A binder for this target has to satisfy two kinds of chemistry at once. The site offers greasy surface from Phe48, Phe50, Ile113, Leu140 and Pro170, but charged side chains are scattered through it: Lys112, Arg137 and Arg169 are positive, Asp115 and Glu171 negative. A good partner must cover the first group without leaving the second unanswered.

The target is a DUF6438 domain-containing protein from unclassified Sphingomonas. The binder is a 65-residue minibinder. Every structure and effect described here is computed, not measured: likely, but unverified.

Target sequence: MKSIIKLACAVLWLSALGGCAKTTALPVLGHSTKDSKETIAWSVGPCFGFCPVYKVEVDGNGSVRFVGERHTAVLGKKVRKGGPDAYRAIETALAQHRPGTGATINTICEQKISDGSSYVLTWTRSDGTVTTLKHNRGCLSSRNTALNTALQTLPRQLGIEEWTSQVTRPEESRG
Starting binder sequence: DYYRFRFYLERGGRRFYFFFYYRNGRYRRRREGLTRRDLRLMRDFLRENYDDYYYYYFRKFFRAA

Here is the predicted structure of the unmutated complex.
Amino acid sequence: MKSIIKLACAVLWLSALGGCAKTTALPVLGHSTKDSKETIAWSVGPCFGFCPVYKVEVDGNGSVRFVGERHTAVLGKKVRKGGPDAYRAIETALAQHRPGTGATINTICEQKISDGSSYVLTWTRSDGTVTTLKHNRGCLSSRNTALNTALQTLPRQLGIEEWTSQVTRPEESRG
Amino acid sequence: DYYRFRFYLERGGRRFYFFFYYRNGRYRRRREGLTRRDLRLMRDFLRENYDDYYYYYFRKFFRAA
Repeated sequence: MKSIIKLACAVLWLSALGGCAKTTALPVLGHSTKDSKETIAWSVGPCFGFCPVYKVEVDGNGSVRFVGERHTAVLGKKVRKGGPDAYRAIETALAQHRPGTGATINTICEQKISDGSSYVLTWTRSDGTVTTLKHNRGCLSSRNTALNTALQTLPRQLGIEEWTSQVTRPEESRG
Repeated sequence: DYYRFRFYLERGGRRFYFFFYYRNGRYRRRREGLTRRDLRLMRDFLRENYDDYYYYYFRKFFRAA
């Protein structure tokens, strides 16, 4: 073997060792982005009237965690084991509205009625990265119709509609 | 019973107010700068998002919109 050939192989061999070490570290970490599910949550803030005020969180295992704050049939914490169907429902309903990972975005709204509840939506990755969408329920812009509909139907899709139900009504609260 | 509501539609950085007064079964409304289209959008929002509230207090004020 020529000495020049041995030296060239040693240089390439050293470069390859550096690259190989990086690739073996990833499997040991147990990182699996395709199997990892974000925790998806939303909150509903107060309006002028008797709107339900609450928070919902759905984890990757499909646990639906609810906190009723005002005007909801359930006040305080309640949990439902919704399974894969619950997670799929919220993931699918909100997928096209999800901002770029790690972003905090407000929806663009050209036309807004007063006194609508504020929504805050979050996608939280297992590494702690939070993606946030802020939206006012009173936005009447046609670009947000699908988002408004999705947020209104989610309690039914998650099987918690009766927990979120408005129990304070103008007739019941009059006088 | 007495209720007084003030809603506004915000567009182009301006606010356009709708006033609703309900007292002892009598209704009054004022709408300043709101078009028929604006009133339809507000009606549809209230009906869709606050239907019990809309049914008991607002429906007749928006029927013609």

In the starting model, the binder's first strand pairs with the target through backbone hydrogen bonds from Tyr8 to Ser114 and from Glu10 to Lys112. Its first helix places Met42 and Phe45 against Ile113, and its second helix sets Tyr53 and Tyr57 against Pro170. This is the first working design; a candidate takes its place only if it is predicted to do better.

## E48H

Glu48, on the binder's first helix, only grazes the target's Gln152. Might the E48H variant be expected to bind the target more poorly?

No; binding should be similar, and the working design stays as it is. His48 still only grazes Gln152. Asn49 loses its hydrogen bond to the target's Arg137, yet the prediction hardly moves. A side chain at the rim probably has little to lose.

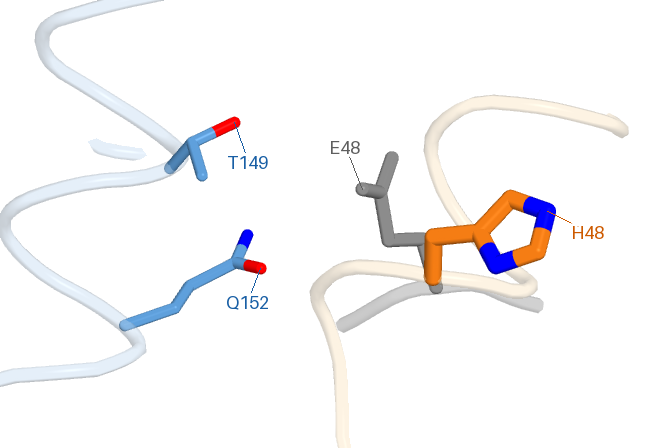
Close-up of E48H, with the old side chain in gray, the new one in orange and the target's Thr149 and Gln152 in blue. Dashes in these pictures mark polar contacts in a single prediction; the text goes by what most predictions agree on, which may be fewer bonds.

## L9I

Leu9, on the first strand, rests against the target's Gln111. I'm planning to introduce L9I. What happens to binding?

Binding is predicted to stay put, so the replacement is not kept. Ile9 still covers Gln111 and also reaches Ile113, while the neighboring Arg11 loses its own contact with Gln111. The two side chains are similar in size and equally greasy, which probably explains the small effect.

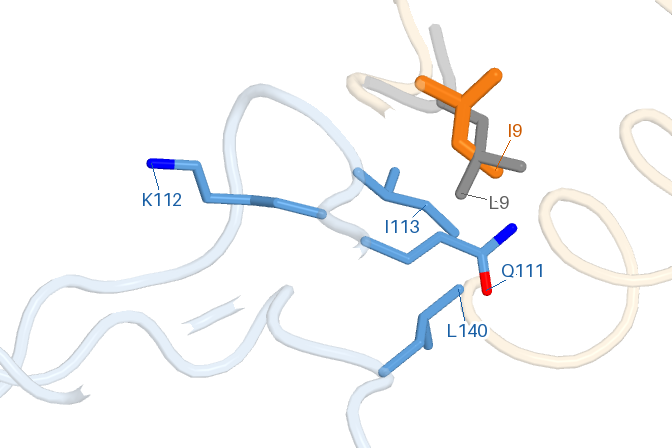
Close-up of L9I, with the target's Gln111, Lys112, Ile113 and Leu140.

## D1E, F7Q and D38L

Three replacements arrive together. Asp1 lies near the target's Gly175, Phe7 near Ser114 and Asp115, and Asp38 near Gln111, all of them lightly. Could you kindly advise me whether the trio weakens or strengthens the grip of this binder on the target?

It weakens it, according to the model, and the working design is unchanged. The candidate no longer settles into a reliable position on the target, so there are no new contacts to read. Swapping aromatic Phe7 for polar Gln may contribute, but the three changes cannot be separated.

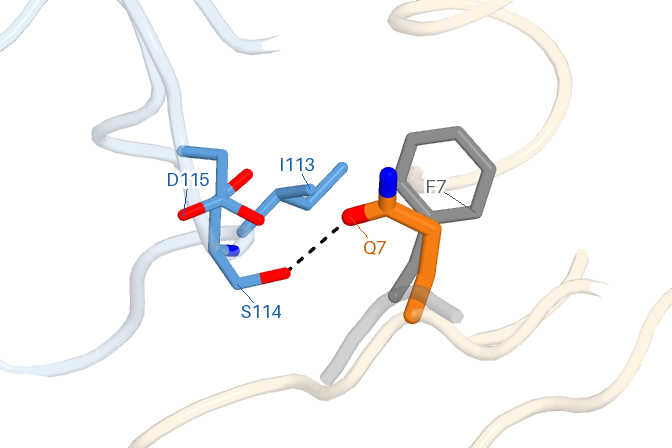
Close-up of F7Q, with the target's Ile113, Ser114 and Asp115.

## Y50H

Tyr50, in the loop between the helices, covers the target's Cys47 and Cys51, and its side chain hydrogen-bonds to the backbone of Asp115. Might the Y50H variant be expected to bind the target more poorly?

No; binding should be similar, though no better, so Tyr50 stays. His50 gives up all of those contacts and merely brushes Gln166, and Phe5 also lets go of the target's Phe48. The contacts alone would suggest a loss, and they don't explain why none is predicted.

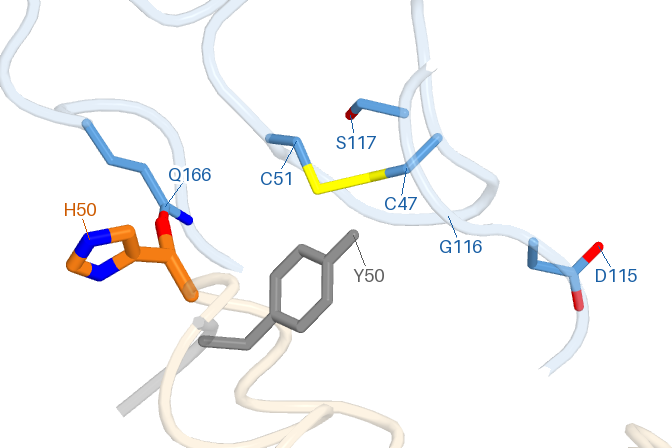
Close-up of Y50H, with the target's Cys47, Cys51, Asp115, Gly116, Ser117 and Gln166.

## E48D, Y56R and R63P

Glu48 grazes the target's Gln152, while Tyr56, on the second helix, and Arg63, near the tail, have no steady contact. I'm planning to introduce all three replacements. What happens to binding?

Nothing much, by prediction, and none is carried forward. Asp48 loses even the light touch, Pro63 reaches nothing, and Arg56 comes loosely near Pro170, Glu171 and Glu172. Opposite charges may draw Arg56 toward the two glutamates, but the contact remains slight.

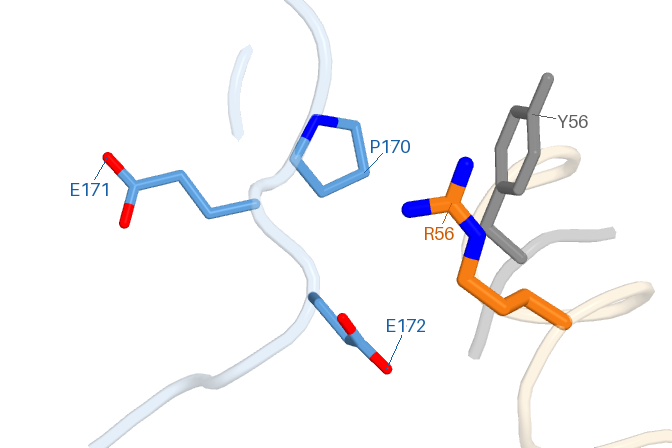
Close-up of Y56R, with the target's Pro170, Glu171 and Glu172.

## N49I

Asn49, near the end of the first helix, lies against the target's Arg137 and hydrogen-bonds to it. Could you kindly advise me whether N49I weakens or strengthens the grip of this binder on the target?

Neither; the predicted grip is essentially unchanged, and Asn49 remains. Ile49 cannot make the hydrogen bond, but it still lies along Arg137. Nearby, Phe7 gains Asp115 and Leu9 gains Ile113. These greasy contacts may offset the lost polar one.

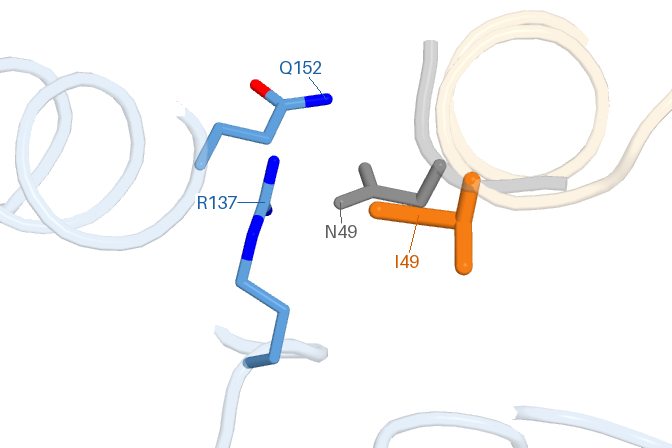
Close-up of N49I, with the target's Arg137 and Gln152.

## L9D, E10K and Y50E

Leu9 covers the target's Gln111, Glu10 pairs with Lys112 backbone to backbone, and Tyr50 covers Cys47 and Cys51 while bonding to the backbone of Asp115. Might the variant with all three replaced be expected to bind the target more poorly?

Yes, poorer binding is expected, and the working design stands. The model finds no dependable placement for this candidate. One plausible strain is charge: Lys10 would sit near the target's Lys112, and Glu50 near Asp115. Which replacement matters most remains unknown.

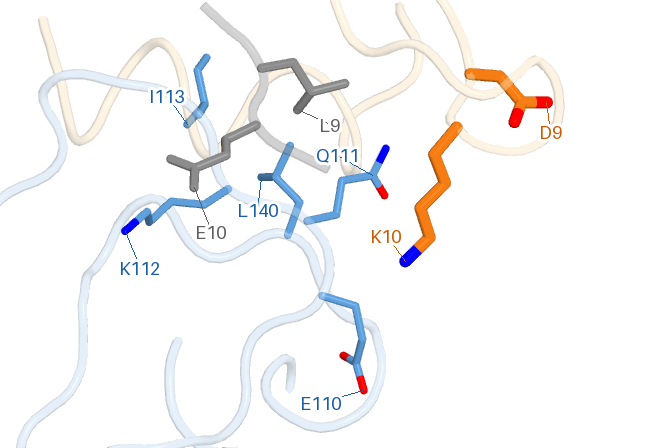
Close-up of L9D and E10K laid onto the earlier design's pose, with the target's Glu110, Gln111, Lys112, Ile113 and Leu140.

## Y8V

Tyr8, in the middle of the first strand, bonds to the target's Ser114 through its backbone and also rests its side chain there. I'm planning to introduce Y8V. What happens to binding?

Binding is predicted to hold level, so Tyr8 is retained. Val8 keeps a backbone-to-backbone bond with Ser114 and adds a backbone bond to Asp115, while Arg6 forms a salt bridge with Asp115. The likely reason for the small effect is that the backbone, which any ordinary side chain leaves available, does much of the work here.

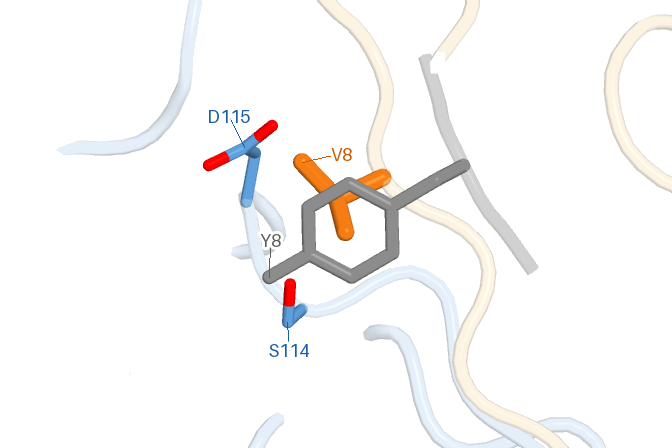
Close-up of Y8V, with the target's Ser114 and Asp115.

## F5L, R6N and Y53Q

Phe5 covers the target's Phe48, Arg6 lies lightly near Ser114 and Asp115, and Tyr53 rests on Phe50 and Pro170. Could you kindly advise me whether replacing all three weakens or strengthens the grip of this binder on the target?

The grip is predicted to weaken, and the working design goes on unaltered. No trustworthy bound arrangement emerges. The trio removes two aromatic rings from a greasy part of the interface, along with a positive charge near Asp115. Any of these losses could contribute, and the result doesn't say which.

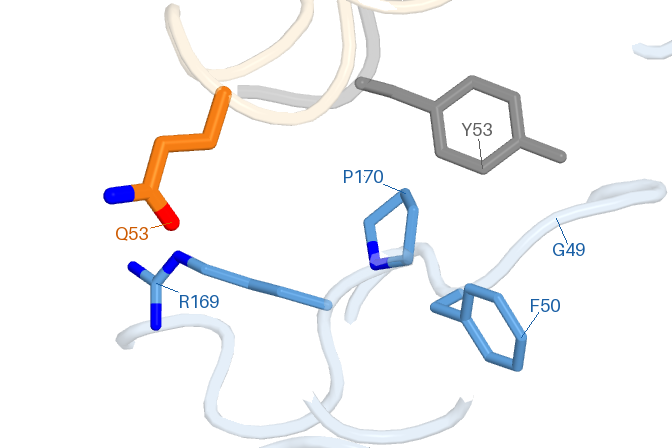
Close-up of Y53Q laid onto the earlier design's pose, with the target's Gly49, Phe50, Arg169 and Pro170.

## R11P

Arg11, on the first strand, lies along the target's Gln111, one residue beyond the backbone pairing at Glu10. Might the R11P variant be expected to bind the target more poorly?

Yes, poorer binding is expected, and Arg11 stays. The model loses its confident placement altogether. This is a single replacement, so the effect belongs to it. Proline lacks a backbone N–H and fits poorly in strands, so it probably disturbs the edge that pairs with the target.

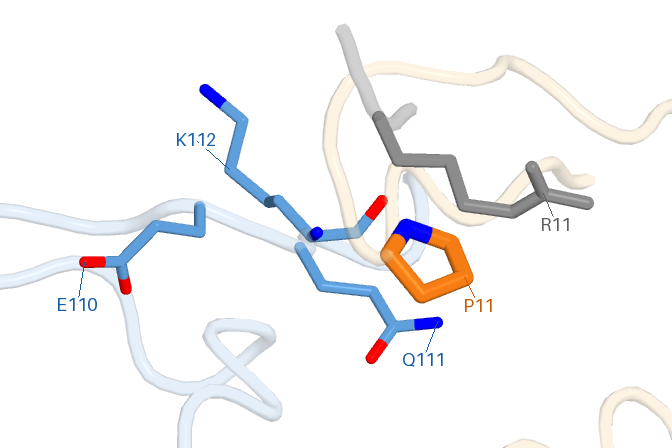
Close-up of R11P laid onto the earlier design's pose, with the target's Glu110, Gln111 and Lys112.

## D52R

Asp52, at the start of the second helix, forms a salt bridge with the target's Arg169. I'm planning to introduce D52R. What happens to binding?

Binding stays about where it is, by prediction, and Asp52 is kept. Arg52 makes no steady contact, and the whole binder shifts on the target. That shift may relieve the clash of like charges with Arg169. In this setting, the original salt bridge seems dispensable.

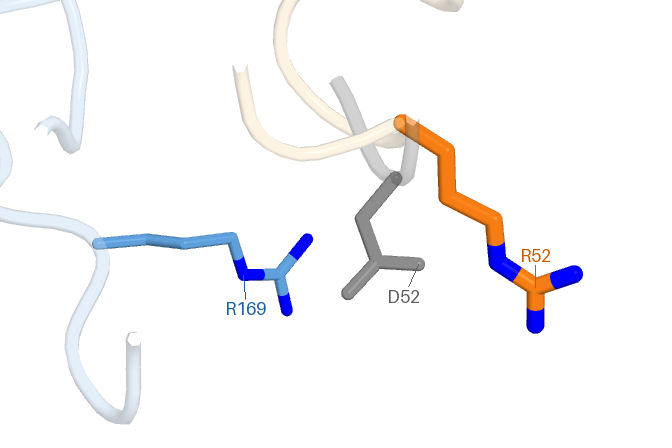
Close-up of D52R, with the target's Arg169.

## F7W

Phe7, on the first strand, sits lightly beside the target's Ser114 and Asp115. Could you kindly advise me whether F7W weakens or strengthens the grip of this binder on the target?

Neither; the grip is predicted to be essentially unchanged, and Phe7 remains. Trp7 still only skims Ser114, though Arg11 picks up a hydrogen bond to Gln111. One aromatic ring replaces another, so the extra size probably finds little new surface.

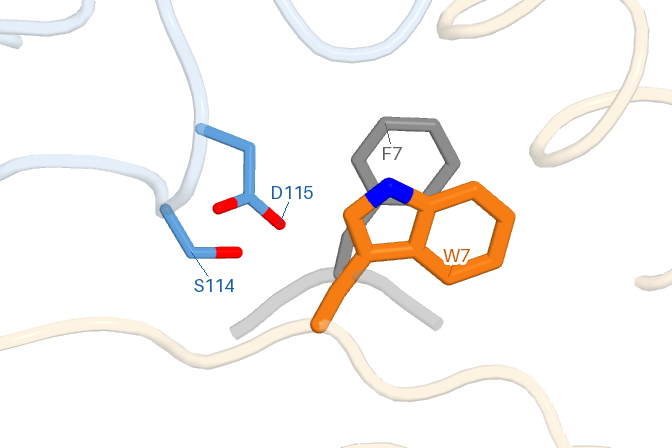
Close-up of F7W, with the target's Ser114 and Asp115.

## Y3F, M42I and F45Y

Tyr3 grazes the target's Arg174, Met42 covers Ile113, and Phe45 sits among Ile113, Arg137, Gly138 and Leu140. Might the variant with all three replaced be expected to bind the target more poorly?

No; it should bind far better, and it becomes the working design. The binder shifts. Tyr45 keeps Ile113, Gly138 and Leu140 and gains a hydrogen bond to Asp115, while Phe7 and Phe18 move onto Asp115 and Ile113. Ile42 touches the target only lightly, and Phe3 not steadily at all. Tyr45 probably helps by pairing a greasy ring with a polar hydroxyl, but the gain belongs to the trio.

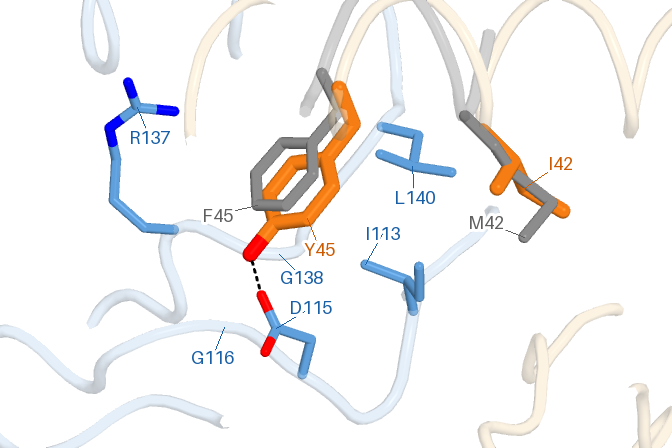
Close-up of F45Y and M42I, with the target's Ile113, Asp115, Gly116, Arg137, Gly138 and Leu140.

## E48D

In the new working design, Glu48 still only grazes the target's Gln152. I'm planning to introduce E48D, this time alone. What happens to binding?

Binding is predicted to increase, and Asp48 is carried forward. Asp48 itself has no steady contact, but neighboring Asn49 now lies against Arg137. The shorter acid may leave more room there, although the contacts only partly account for the gain. The same replacement made no difference within the earlier trio, on a different background.

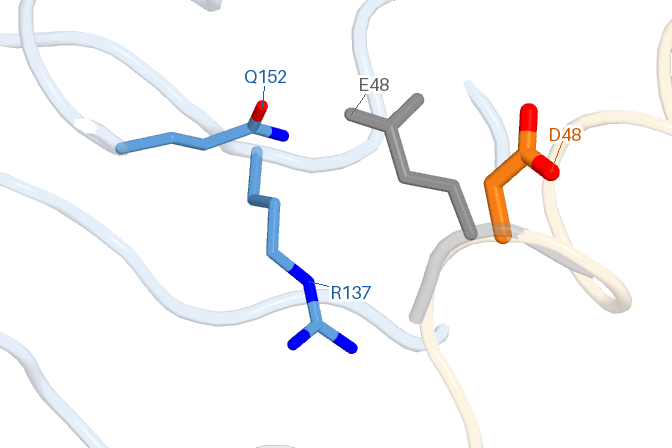
Close-up of E48D, with the target's Arg137 and Gln152.

## R63D

Arg63, near the binder's tail, has no steady contact with the target. Could you kindly advise me whether R63D weakens or strengthens the grip of this binder on the target?

It is predicted to weaken it, so Arg63 stays. Asp63 touches nothing either. Elsewhere, Tyr54 gains a hydrogen bond to the target's Gln166, but Tyr50 and Tyr54 both leave Phe48. These mixed changes don't clearly explain the loss.

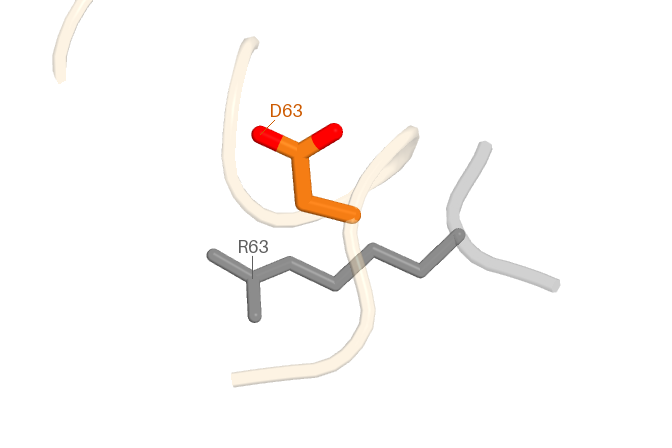
Close-up of R63D, where no target residue is close enough to be drawn.

## N49Q

Asn49 lies against the target's Arg137, next to Asp48. Might the N49Q variant be expected to bind the target more poorly?

No; it should bind better, and Gln49 joins the working design. Gln49 still covers Arg137, and Asp48 now forms a salt bridge with that arginine and a backbone hydrogen bond to Gln152. Tyr53 also reaches Arg169. The longer polar side chain may help settle this corner so that the opposite charges can meet.

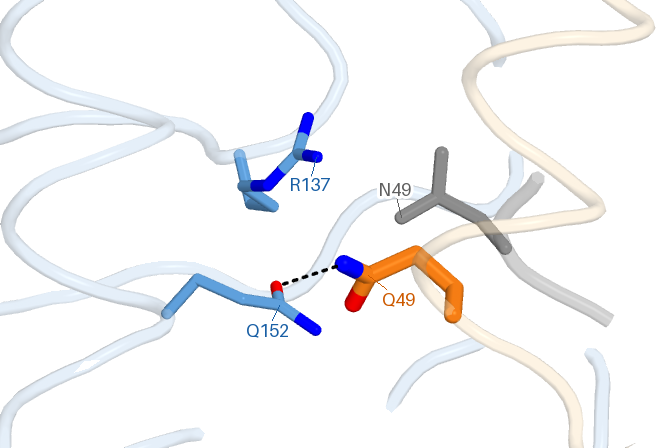
Close-up of N49Q, with the target's Arg137 and Gln152.

## The design that results

The best design overall carries Y3F, M42I, F45Y, E48D and N49Q, and is predicted to bind far better than the starting one.

Final binder sequence: DYFRFRFYLERGGRRFYFFFYYRNGRYRRRREGLTRRDLRLIRDYLRDQYDDYYYYYFRKFFRAA

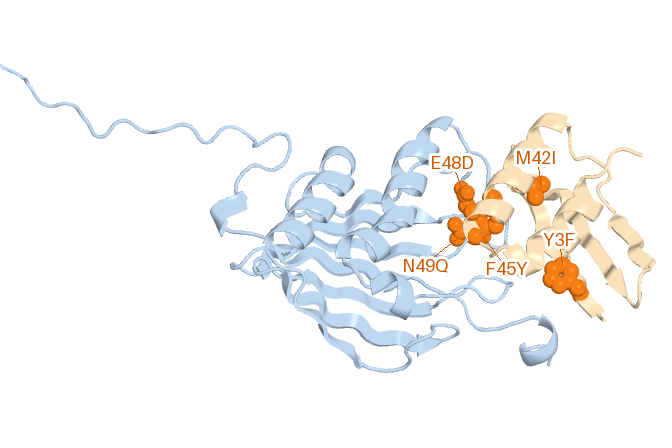
The whole final complex, with the target in pale blue, the binder in pale orange and the side chains that differ from the start as orange spheres.

## What this target wants from a binder

The predictions favor a first strand that stays regular, so that the backbone at positions 8 and 10 can pair with the target's Ser114 and Lys112. Position 8 tolerates Tyr or Val, and position 9 Leu or Ile. Proline at 11 is best avoided.

Around Ile113 and Leu140, the model favors greasy side chains at 41 and 42 and a tyrosine at 45, which can also answer Asp115. Position 7 accepts Phe or Trp. Polar Gln there, acid at 9 and the loss of aromatics at 5 and 53 appear only in failed groups, so they are cautions rather than proven faults.

Near Arg137, Asp48 beside Gln49 looks best, though its benefit depends on the surrounding design. Near Arg169 and Pro170, Tyr53 and Tyr54 supply aromatic cover, and Asp51 supplies a negative charge. The charge at 52 matters less, since its reversal is tolerated in the starting design. Position 50 tolerates His there too, although Tyr makes more contacts. Finally, Asp at 63 is best avoided, even though the contacts don't show why.